Designing a nanobody against a KHA domain-containing protein

This site poses a problem of mixed chemistry: its loops place an aromatic ring and aliphatic side chains among acidic, basic and other polar groups. A binder must cover the nonpolar surface without burying polar groups that have no partner. The target is a KHA domain-containing protein from asterids, and the binder is a 125-residue nanobody. All structures and binding outcomes here are computed, not measured.

Target sequence: MMAEKAYKRKCTVYPFHPWDRKDNTKHGVVLWVPHSIEALVESAVEHLKVSMDSFLFLTEDAAKILDVNMICDNQKLYLITESQ

Starting nanobody: QVQLQESGGGLVQAGGSLRLSCAASGRTSGIFVTGWFRKAPGKEREFVAAINRSGDSTYYADSVKGRFAFSRDNAKNTVYLQMNSLKPEDTAVYYCVALARYRGDSGRRELDIYWGQGTQVTVSS

A model of the two together, with the target as the first chain:
């Protein structure tokens, strides 16, 4: 069996849009990239204490991330929720 | 759900000024952030400026601070980017963007980002 950690990726999720340059790096969380966007949102909500009503993941240049397979290892992601 | 139309691009000499406009239509009441990105050939797309709906939070890339100014006309659903002291490195296609939320057919709220078609700004020396 291939060890799961050999293929695991990590990302850092920030609870704000990518152009908010306040130094809130201590409010971001490093998460394992799960098998689905929904699971990633669930994990991020738990650790960031944000609303789950609706969400959008953006890269730093504001491209949408819709599929976890598009997340690179050590990727920074910006979680946009209604509470913004 | 939201359509964005940029205008005001063109050719200008270094040191000159341009004002870009971005008119929004469709479900504009859902827009909570409007902004500008730019893409120059051979470079990655980069953030320029953004403003929230209330206008009390305005963000600028360091490269444009003090030269570019955001404003808006809520009655016309239009935002403006006043670009002063333009430099050749400001040459790019400028894209208006909006973050907006809407309700889908199930009544669930959804967030999305919307992009305009872009307007070319060329700054000659």
């Amino acid at each position: 069996m291939m060890a799961e950690k050999a293929y695991k990726r990590k990302c850092t999720v920030y609870p704000f849009h990518p152009w908010d340059r306040k130094d809130n790096t201590k409010h971001g969380v490093v998460l394992w990239v799960p098998h689905s966007i929904e699971a990633l949102v669930e994990s991020a909500v738990e650790h960031l204490k944000v609303s789950m009503d609706s969400f959008l993941f953006l890269t730093e240049d504001a491209a949408k991330i819709l599929d976890v397979n598009m997340i690179c290892d050590n990727q920074k992601l910006y979680l946009i929720t209604e509470s913004q | 759900q939201v359509q964005l139309q940029e205008s005001g691009g063109g050719l200008v000499q270094a040191g000159g000024s341009l004002r870009l406009s971005c008119a929004a239509s469709g479900r504009t009441s859902g827009i909570f952030v409007t902004g500008w990105f730019r893409k120059a050939p051979g470079k990655e797309r980069e953030f320029v400026a953004a403003i929230n709906r209330s206008g009390d939070s305005t963000y600028y890339a360091d490269s444009v601070k003090g030269r570019f100014a955001f404003s808006r006309d809520n009655a016309k659903n239009t935002v403006y980017l006043q670009m002063n002291s333009l430099k050749p490195e400001d040459t790019a296609v400028y894209y208006c963007v909006a973050l907006a939320r809407y309700r889908g057919d199930s009544g669930r709220r959804e967030l999305d980002i919307y992009w305009g078609q872009g307007t070319q700004v060329t700054v000659s020396s």

Numbering runs sequentially along each chain rather than following an antibody scheme. Changes are always in the binder, and each mutant is built from and compared with the best design so far.

1. Problem: In CDR3, R109 forms a salt bridge with target E82 and D112 with target K64. L111 contacts target L56, I80 and T81, and I113 target L56, L58 and K64. What do R109S, L111F, D112S and I113V do together? Solution: The mutant ranks worse. F111 covers more surface and S109 hydrogen-bonds to E82, but V113 loses L56 and both salt bridges disappear, perhaps outweighing the added packing.

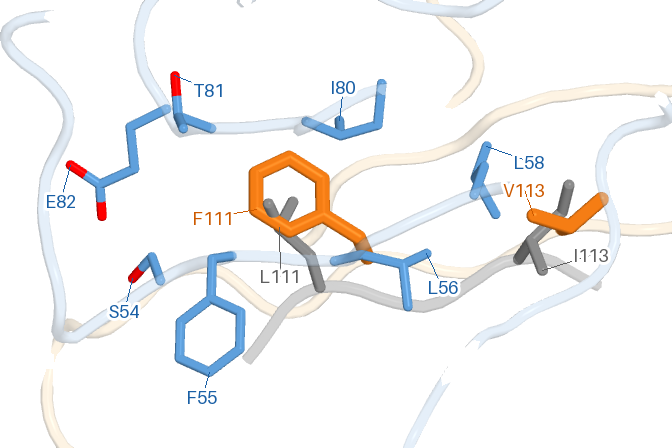
L111F and I113V near target L56, L58 and I80, with old side chains gray, new ones orange and target residues blue. Each close-up shows one of several predicted models, with close polar atoms joined by dashes; the text follows the consensus of the predictions, so the two can differ.

2. Problem: V33 in CDR1 lies against target W19, and L111 against target L56, I80 and T81. How do V33T and L111K fare? Solution: The pair outperforms the start in silico and is carried forward. T33 only grazes target H17 and W19. K111 keeps L56 and hydrogen-bonds to the backbone of I80 and T81, suggesting that a nonpolar stem with a polar tip suits this spot, though neither change is isolated.

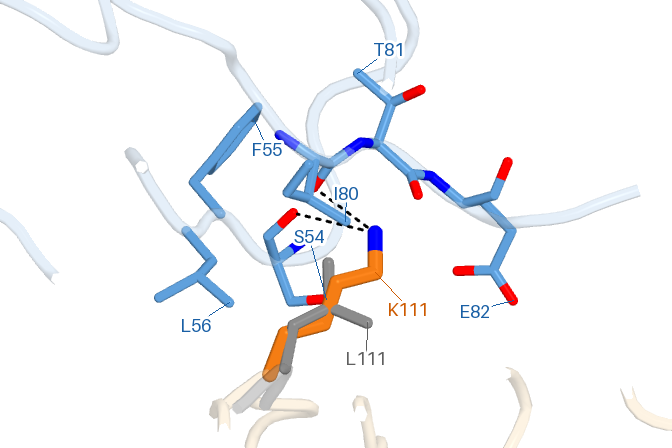
L111K beside target L56, I80 and T81.

3. Problem: In CDR2, A50 touches target W19, and Y59 target W19 and D20. D112 pairs with target K64, and I113 contacts target L58. What follows from A50P, Y59L, D112W and I113N? Solution: The mutant ranks far worse, and no reliable complex is predicted. Disturbing two patches at once may be too much, but no single change can be blamed.

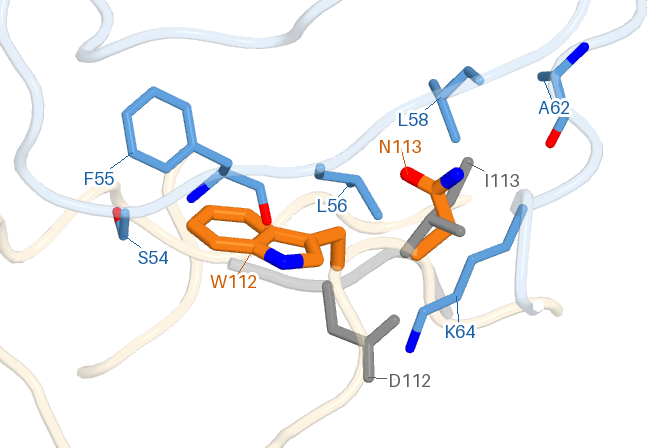
D112W and I113N, laid onto the earlier design's pose, near target L58 and K64.

4. Problem: G104 in CDR3 has no lasting contact with the target. Does G104S matter? Solution: The ranking is essentially unchanged, and the change is not kept. Serine likewise stays clear of the target, which probably explains the tolerance.

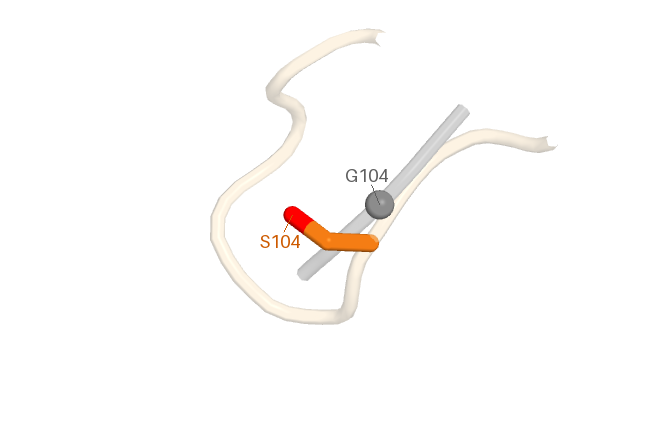
G104S, with no target residue close enough to draw.

5. Problem: L99 in CDR3 rests against target W19. What does the larger ring of L99F bring? Solution: It is expected to reduce affinity. F99 also reaches target H17, L56, L58 and I80, but binder R45 loses a salt bridge to target D61, and binder E44 approaches that like charge. The ring may wedge the partners into a poorer fit.

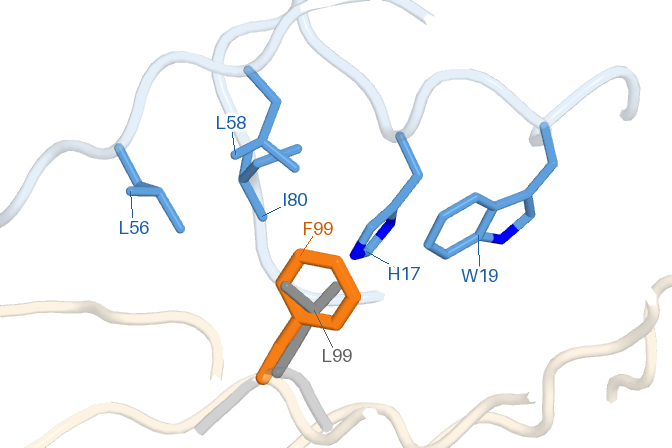
L99F among target H17, W19, L56, L58 and I80.

6. Problem: E110 in CDR3 only brushes target S54. What is the effect of E110L? Solution: The mutant ranks higher and becomes the best design so far. Leucine makes equally little contact, while binder F32 gains target E82 and binder R45 loses its salt bridge. Removing a charge near the acidic target D53 and E82 might help, but the contacts give no clear explanation.

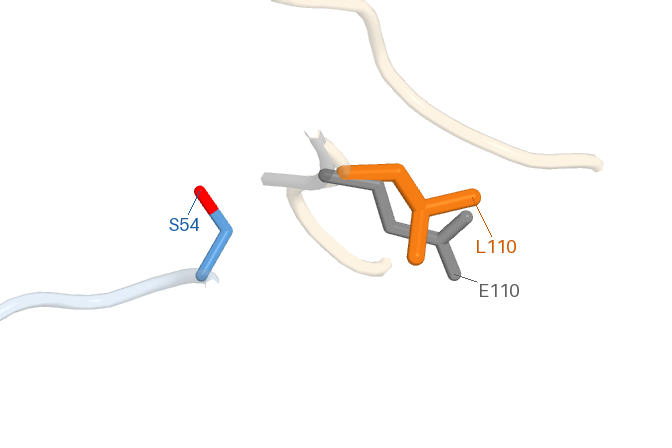
E110L beside target S54.

7. Problem: F32 in CDR1 lies against target I80 and E82. How does F32R compare? Solution: It underperforms in silico. Arginine loses I80 and merely skims target E82 and Q84, forming no salt bridge. The ring's nonpolar packing seems more useful here than a positive charge.

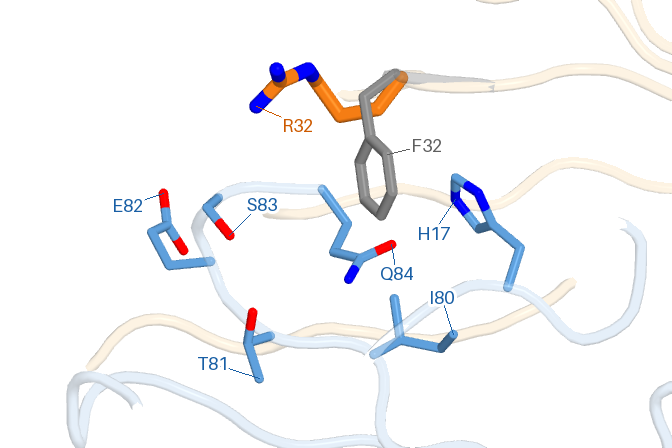
F32R near target I80, E82 and Q84.

8. Problem: F32 contacts target I80 and E82, R109 now pairs with target D53, and L110 grazes target S54. K111 touches target L56 and E82 and bonds to the I80 backbone. What about F32Y, R109S, L110D and K111L? Solution: The combination ranks lower. Y32 makes only faint contact, S109 trades the salt bridge for a hydrogen bond to E82, D110 sits clear, and L111 packs without a backbone bond. Any of these could contribute.

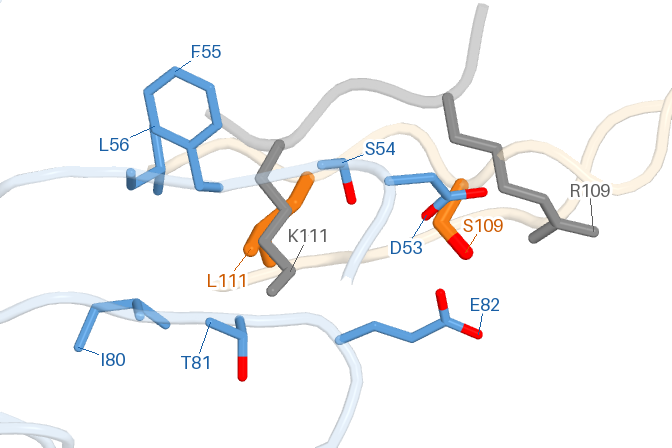
K111L and R109S near target D53, L56, I80 and E82.

9. Problem: D112 forms a salt bridge with target K64. Is D112E an equivalent swap? Solution: It is predicted to impair binding. The bridge survives, but binder K111 loses its bond to the target I80 backbone, and binder F32 loses target E82. The extra methylene may shift the loop.

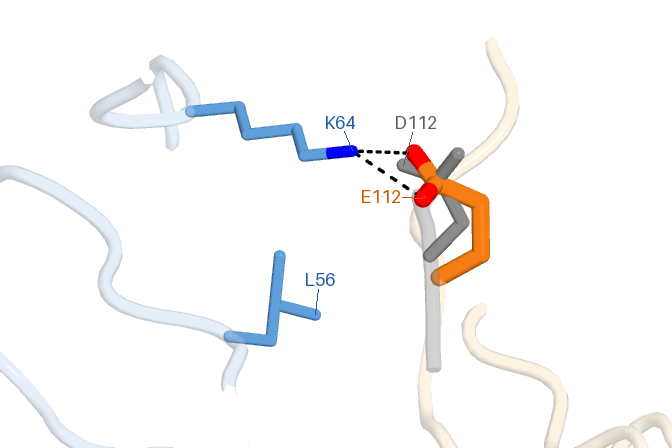
D112E near target L56 and K64.

10. Problem: F32 covers target I80 and E82, and Y59 covers target W19 and D20. What happens with F32N and Y59I? Solution: The mutant ranks far lower and yields no dependable binding geometry. Removing rings from two separate patches plausibly costs too much packing.

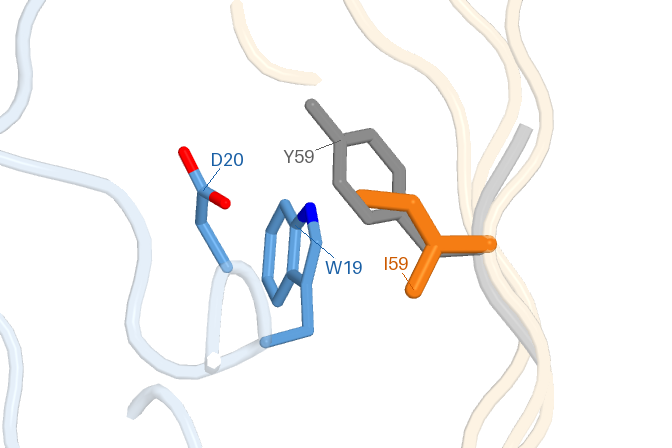
Y59I, laid onto the earlier design's pose, near target W19 and D20.

11. Problem: R101, R109 and D112 in CDR3 form salt bridges with target E82, D53 and K64, respectively, and I113 touches target L58 and K64. How do R101Y, R109K, D112N and I113L perform? Solution: They underperform by a wide margin in silico. K109 bridges D53 and E82, and L113 contacts target L58 and A62, but Y101 and N112 offer only hydrogen bonds. The lost charge pairing at K64 is one plausible cause.

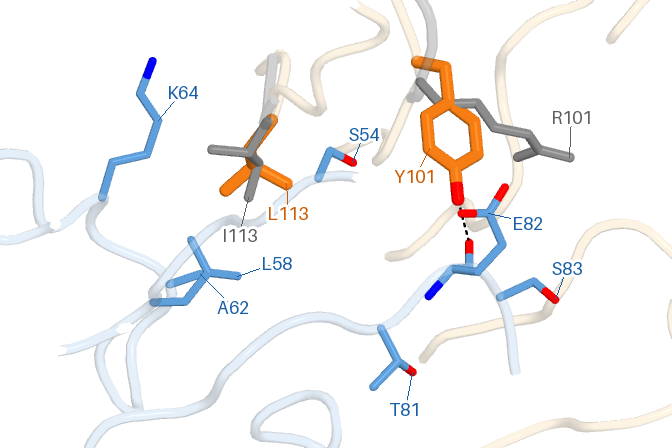
I113L and R101Y near target L58, A62, K64 and E82.

12. Problem: The small A50 sits against target W19, and L110 brushes target S54. What comes of A50Y with L110T? Solution: The pair is expected to reduce affinity sharply. T110 remains peripheral. Y50 contacts target H17, W19 and D20, hydrogen-bonding to D20, but binder T33 loses W19 and binder Y59 loses W19 and D20. The bulky ring probably displaces its neighbors.

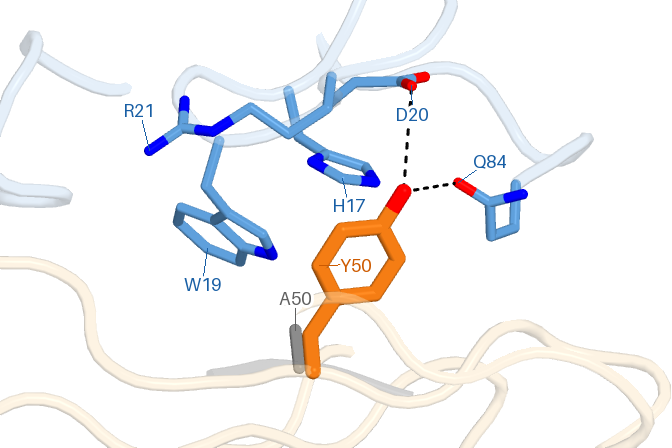
A50Y near target H17, W19 and D20.

13. Problem: F32 rests on target I80 and E82, and Y59 on target W19 and D20. Can F32L and Y59N stand in for them? Solution: The mutant ranks much worse. L32 only skims target Q84, and N59 exchanges its packing for a hydrogen bond to the W19 backbone. Neither smaller side chain appears to replace a ring's broad surface.

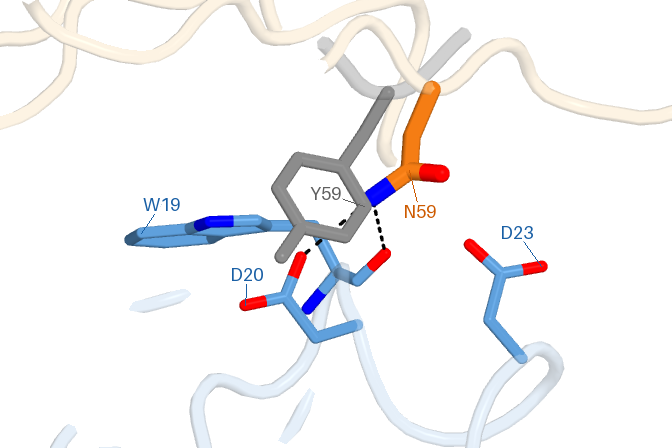
Y59N near target W19 and D20.

14. Problem: L99 still contacts target W19. How does L99F behave now that the binder carries L110? Solution: It is predicted to impair binding severely, and no trustworthy complex emerges. Both tests of this change suggest too little room for phenylalanine.

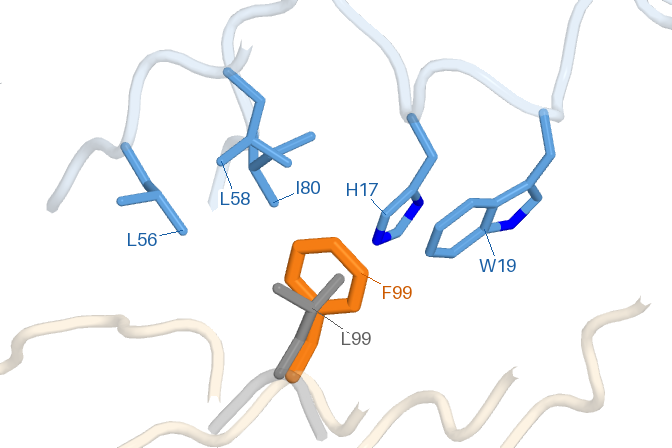
L99F near target W19, L56, L58 and I80.

15. Problem: R101 forms a salt bridge with target E82. What does R101Q do? Solution: The mutant ranks about level and is not kept. Glutamine hydrogen-bonds to target S54 and S83, which apparently makes up for the lost charge pair.

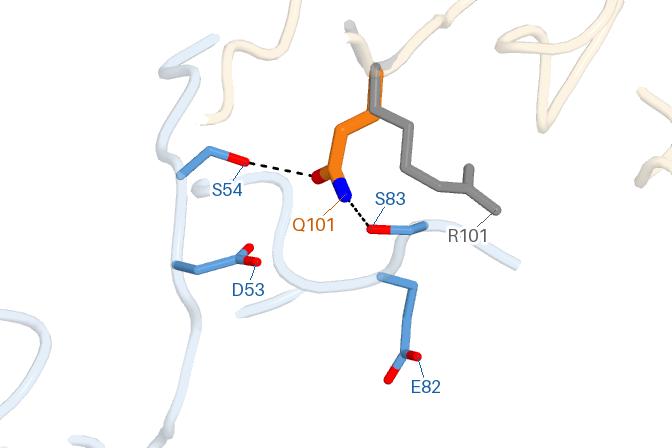
R101Q near target S54, E82 and S83.

16. Problem: K111 contacts target L56 and E82 and bonds to the I80 backbone. What is expected of K111T? Solution: It ranks worse. Threonine keeps L56 and hydrogen-bonds to target S54, but seems too short to reach I80 and E82.

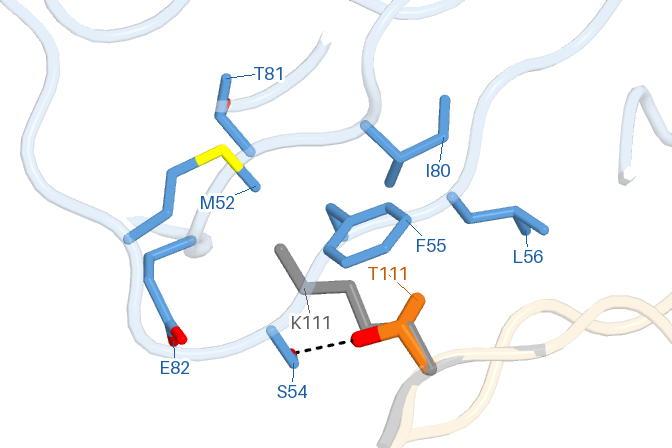
K111T near target S54, L56, I80 and E82.

17. Problem: Binder D56 in CDR2 makes no stable contact, while R101 pairs with target E82. How do D56S and R101Q fare? Solution: The ranking holds about steady, and neither change is adopted. S56 stays away from the target and Q101 again bonds to target S54, so both positions seem tolerant.

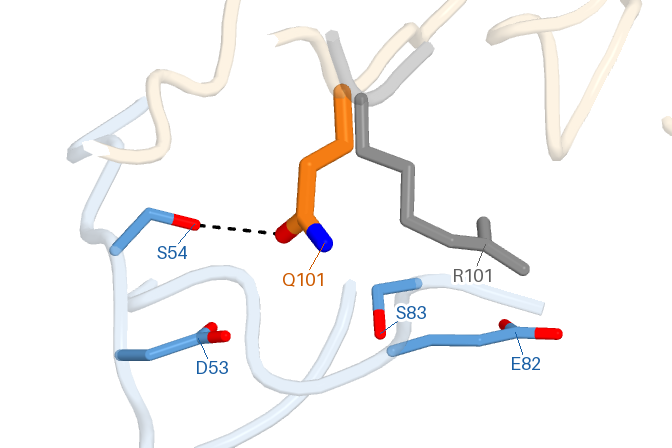
R101Q near target D53, S54 and E82.

18. Problem: R109 pairs with target D53, L110 grazes target S54, K111 bonds to the target I80 backbone, and D112 pairs with target K64. What do R109N, L110S, K111L and D112S produce? Solution: The mutant ranks far lower. N109 and S110 hardly engage, and S112 only hydrogen-bonds to K64. L111 packs widely, but that evidently cannot offset the combined loss of polar interactions.

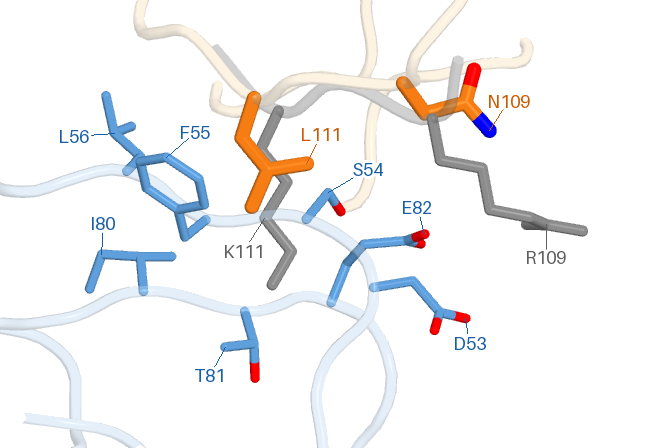
K111L and R109N near target D53, L56, I80 and E82.

19. Problem: S57 in CDR2 has no lasting contact, R101 and R109 pair with target E82 and D53, and L110 brushes target S54. What results from S57K, R101Q, R109Q and L110E? Solution: The set is expected to enhance affinity and is kept. K57 stays clear and E110 remains marginal. Q101 bonds to S54, Q109 rests against D53, binder F32 extends to target S83 and Q84, and binder K111 gains a bond to the E82 backbone. The loops may settle better, but R101Q alone is neutral and no single change earns the credit.

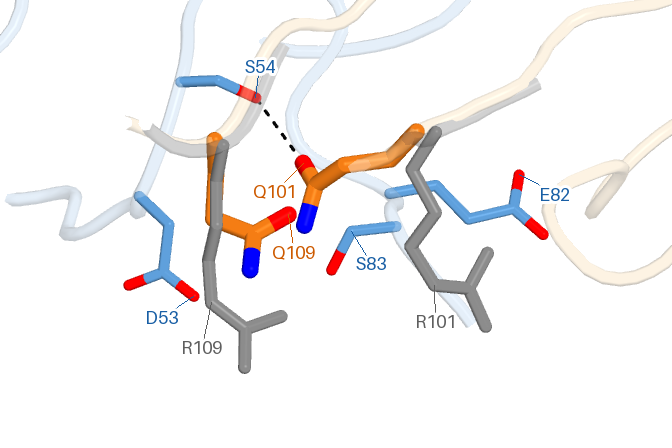
R101Q and R109Q near target D53, S54, E82 and S83.

Mutant 19 is the best overall and ranks far better than the start, with a confidently predicted interface. It carries V33T, S57K, R101Q, R109Q and L111K, while position 110 returns to glutamate.

Final nanobody: QVQLQESGGGLVQAGGSLRLSCAASGRTSGIFTTGWFRKAPGKEREFVAAINRSGDKTYYADSVKGRFAFSRDNAKNTVYLQMNSLKPEDTAVYYCVALAQYRGDSGRQEKDIYWGQGTQVTVSS

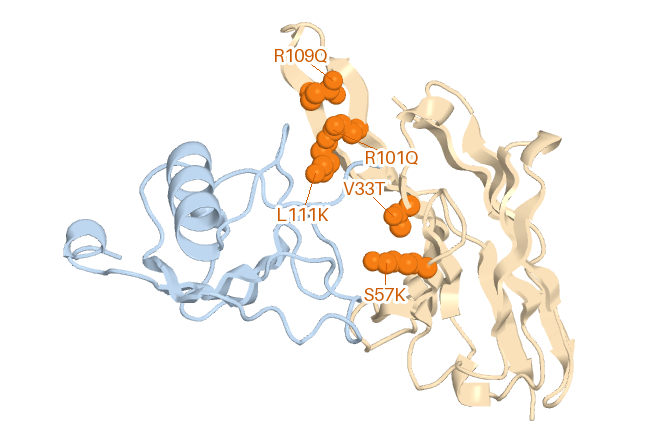
The final complex, with the target pale blue, the binder pale orange and side chains that differ from the start as orange spheres.

The predictions favor a snug enclosure of target W19 by binder F37, F47, A50, Y59 and L99. Keep position 50 small, 59 aromatic and 99 leucine, although the evidence for 50 and 59 comes from combined changes. The framework also holds target D61 and A62 through binder F37, R45 and W115.

Around target I80, they favor phenylalanine at binder position 32 and lysine at 111, whose stem packs against target L56 while it hydrogen-bonds to the backbone of target I80 and E82. Binder I113 covers target L58, and the short acid D112 is the preferred partner for target K64. Neutral glutamines serve at 101 and 109, so the acidic target D53 and E82 do not appear to require salt bridges.

The changes to avoid are bulky rings at 50 or 99, loss of the rings at 32 and 59, shortening K111, and lengthening or neutralizing D112. In these models, extra contact is no guarantee of a better rank, especially when it disturbs neighboring interactions.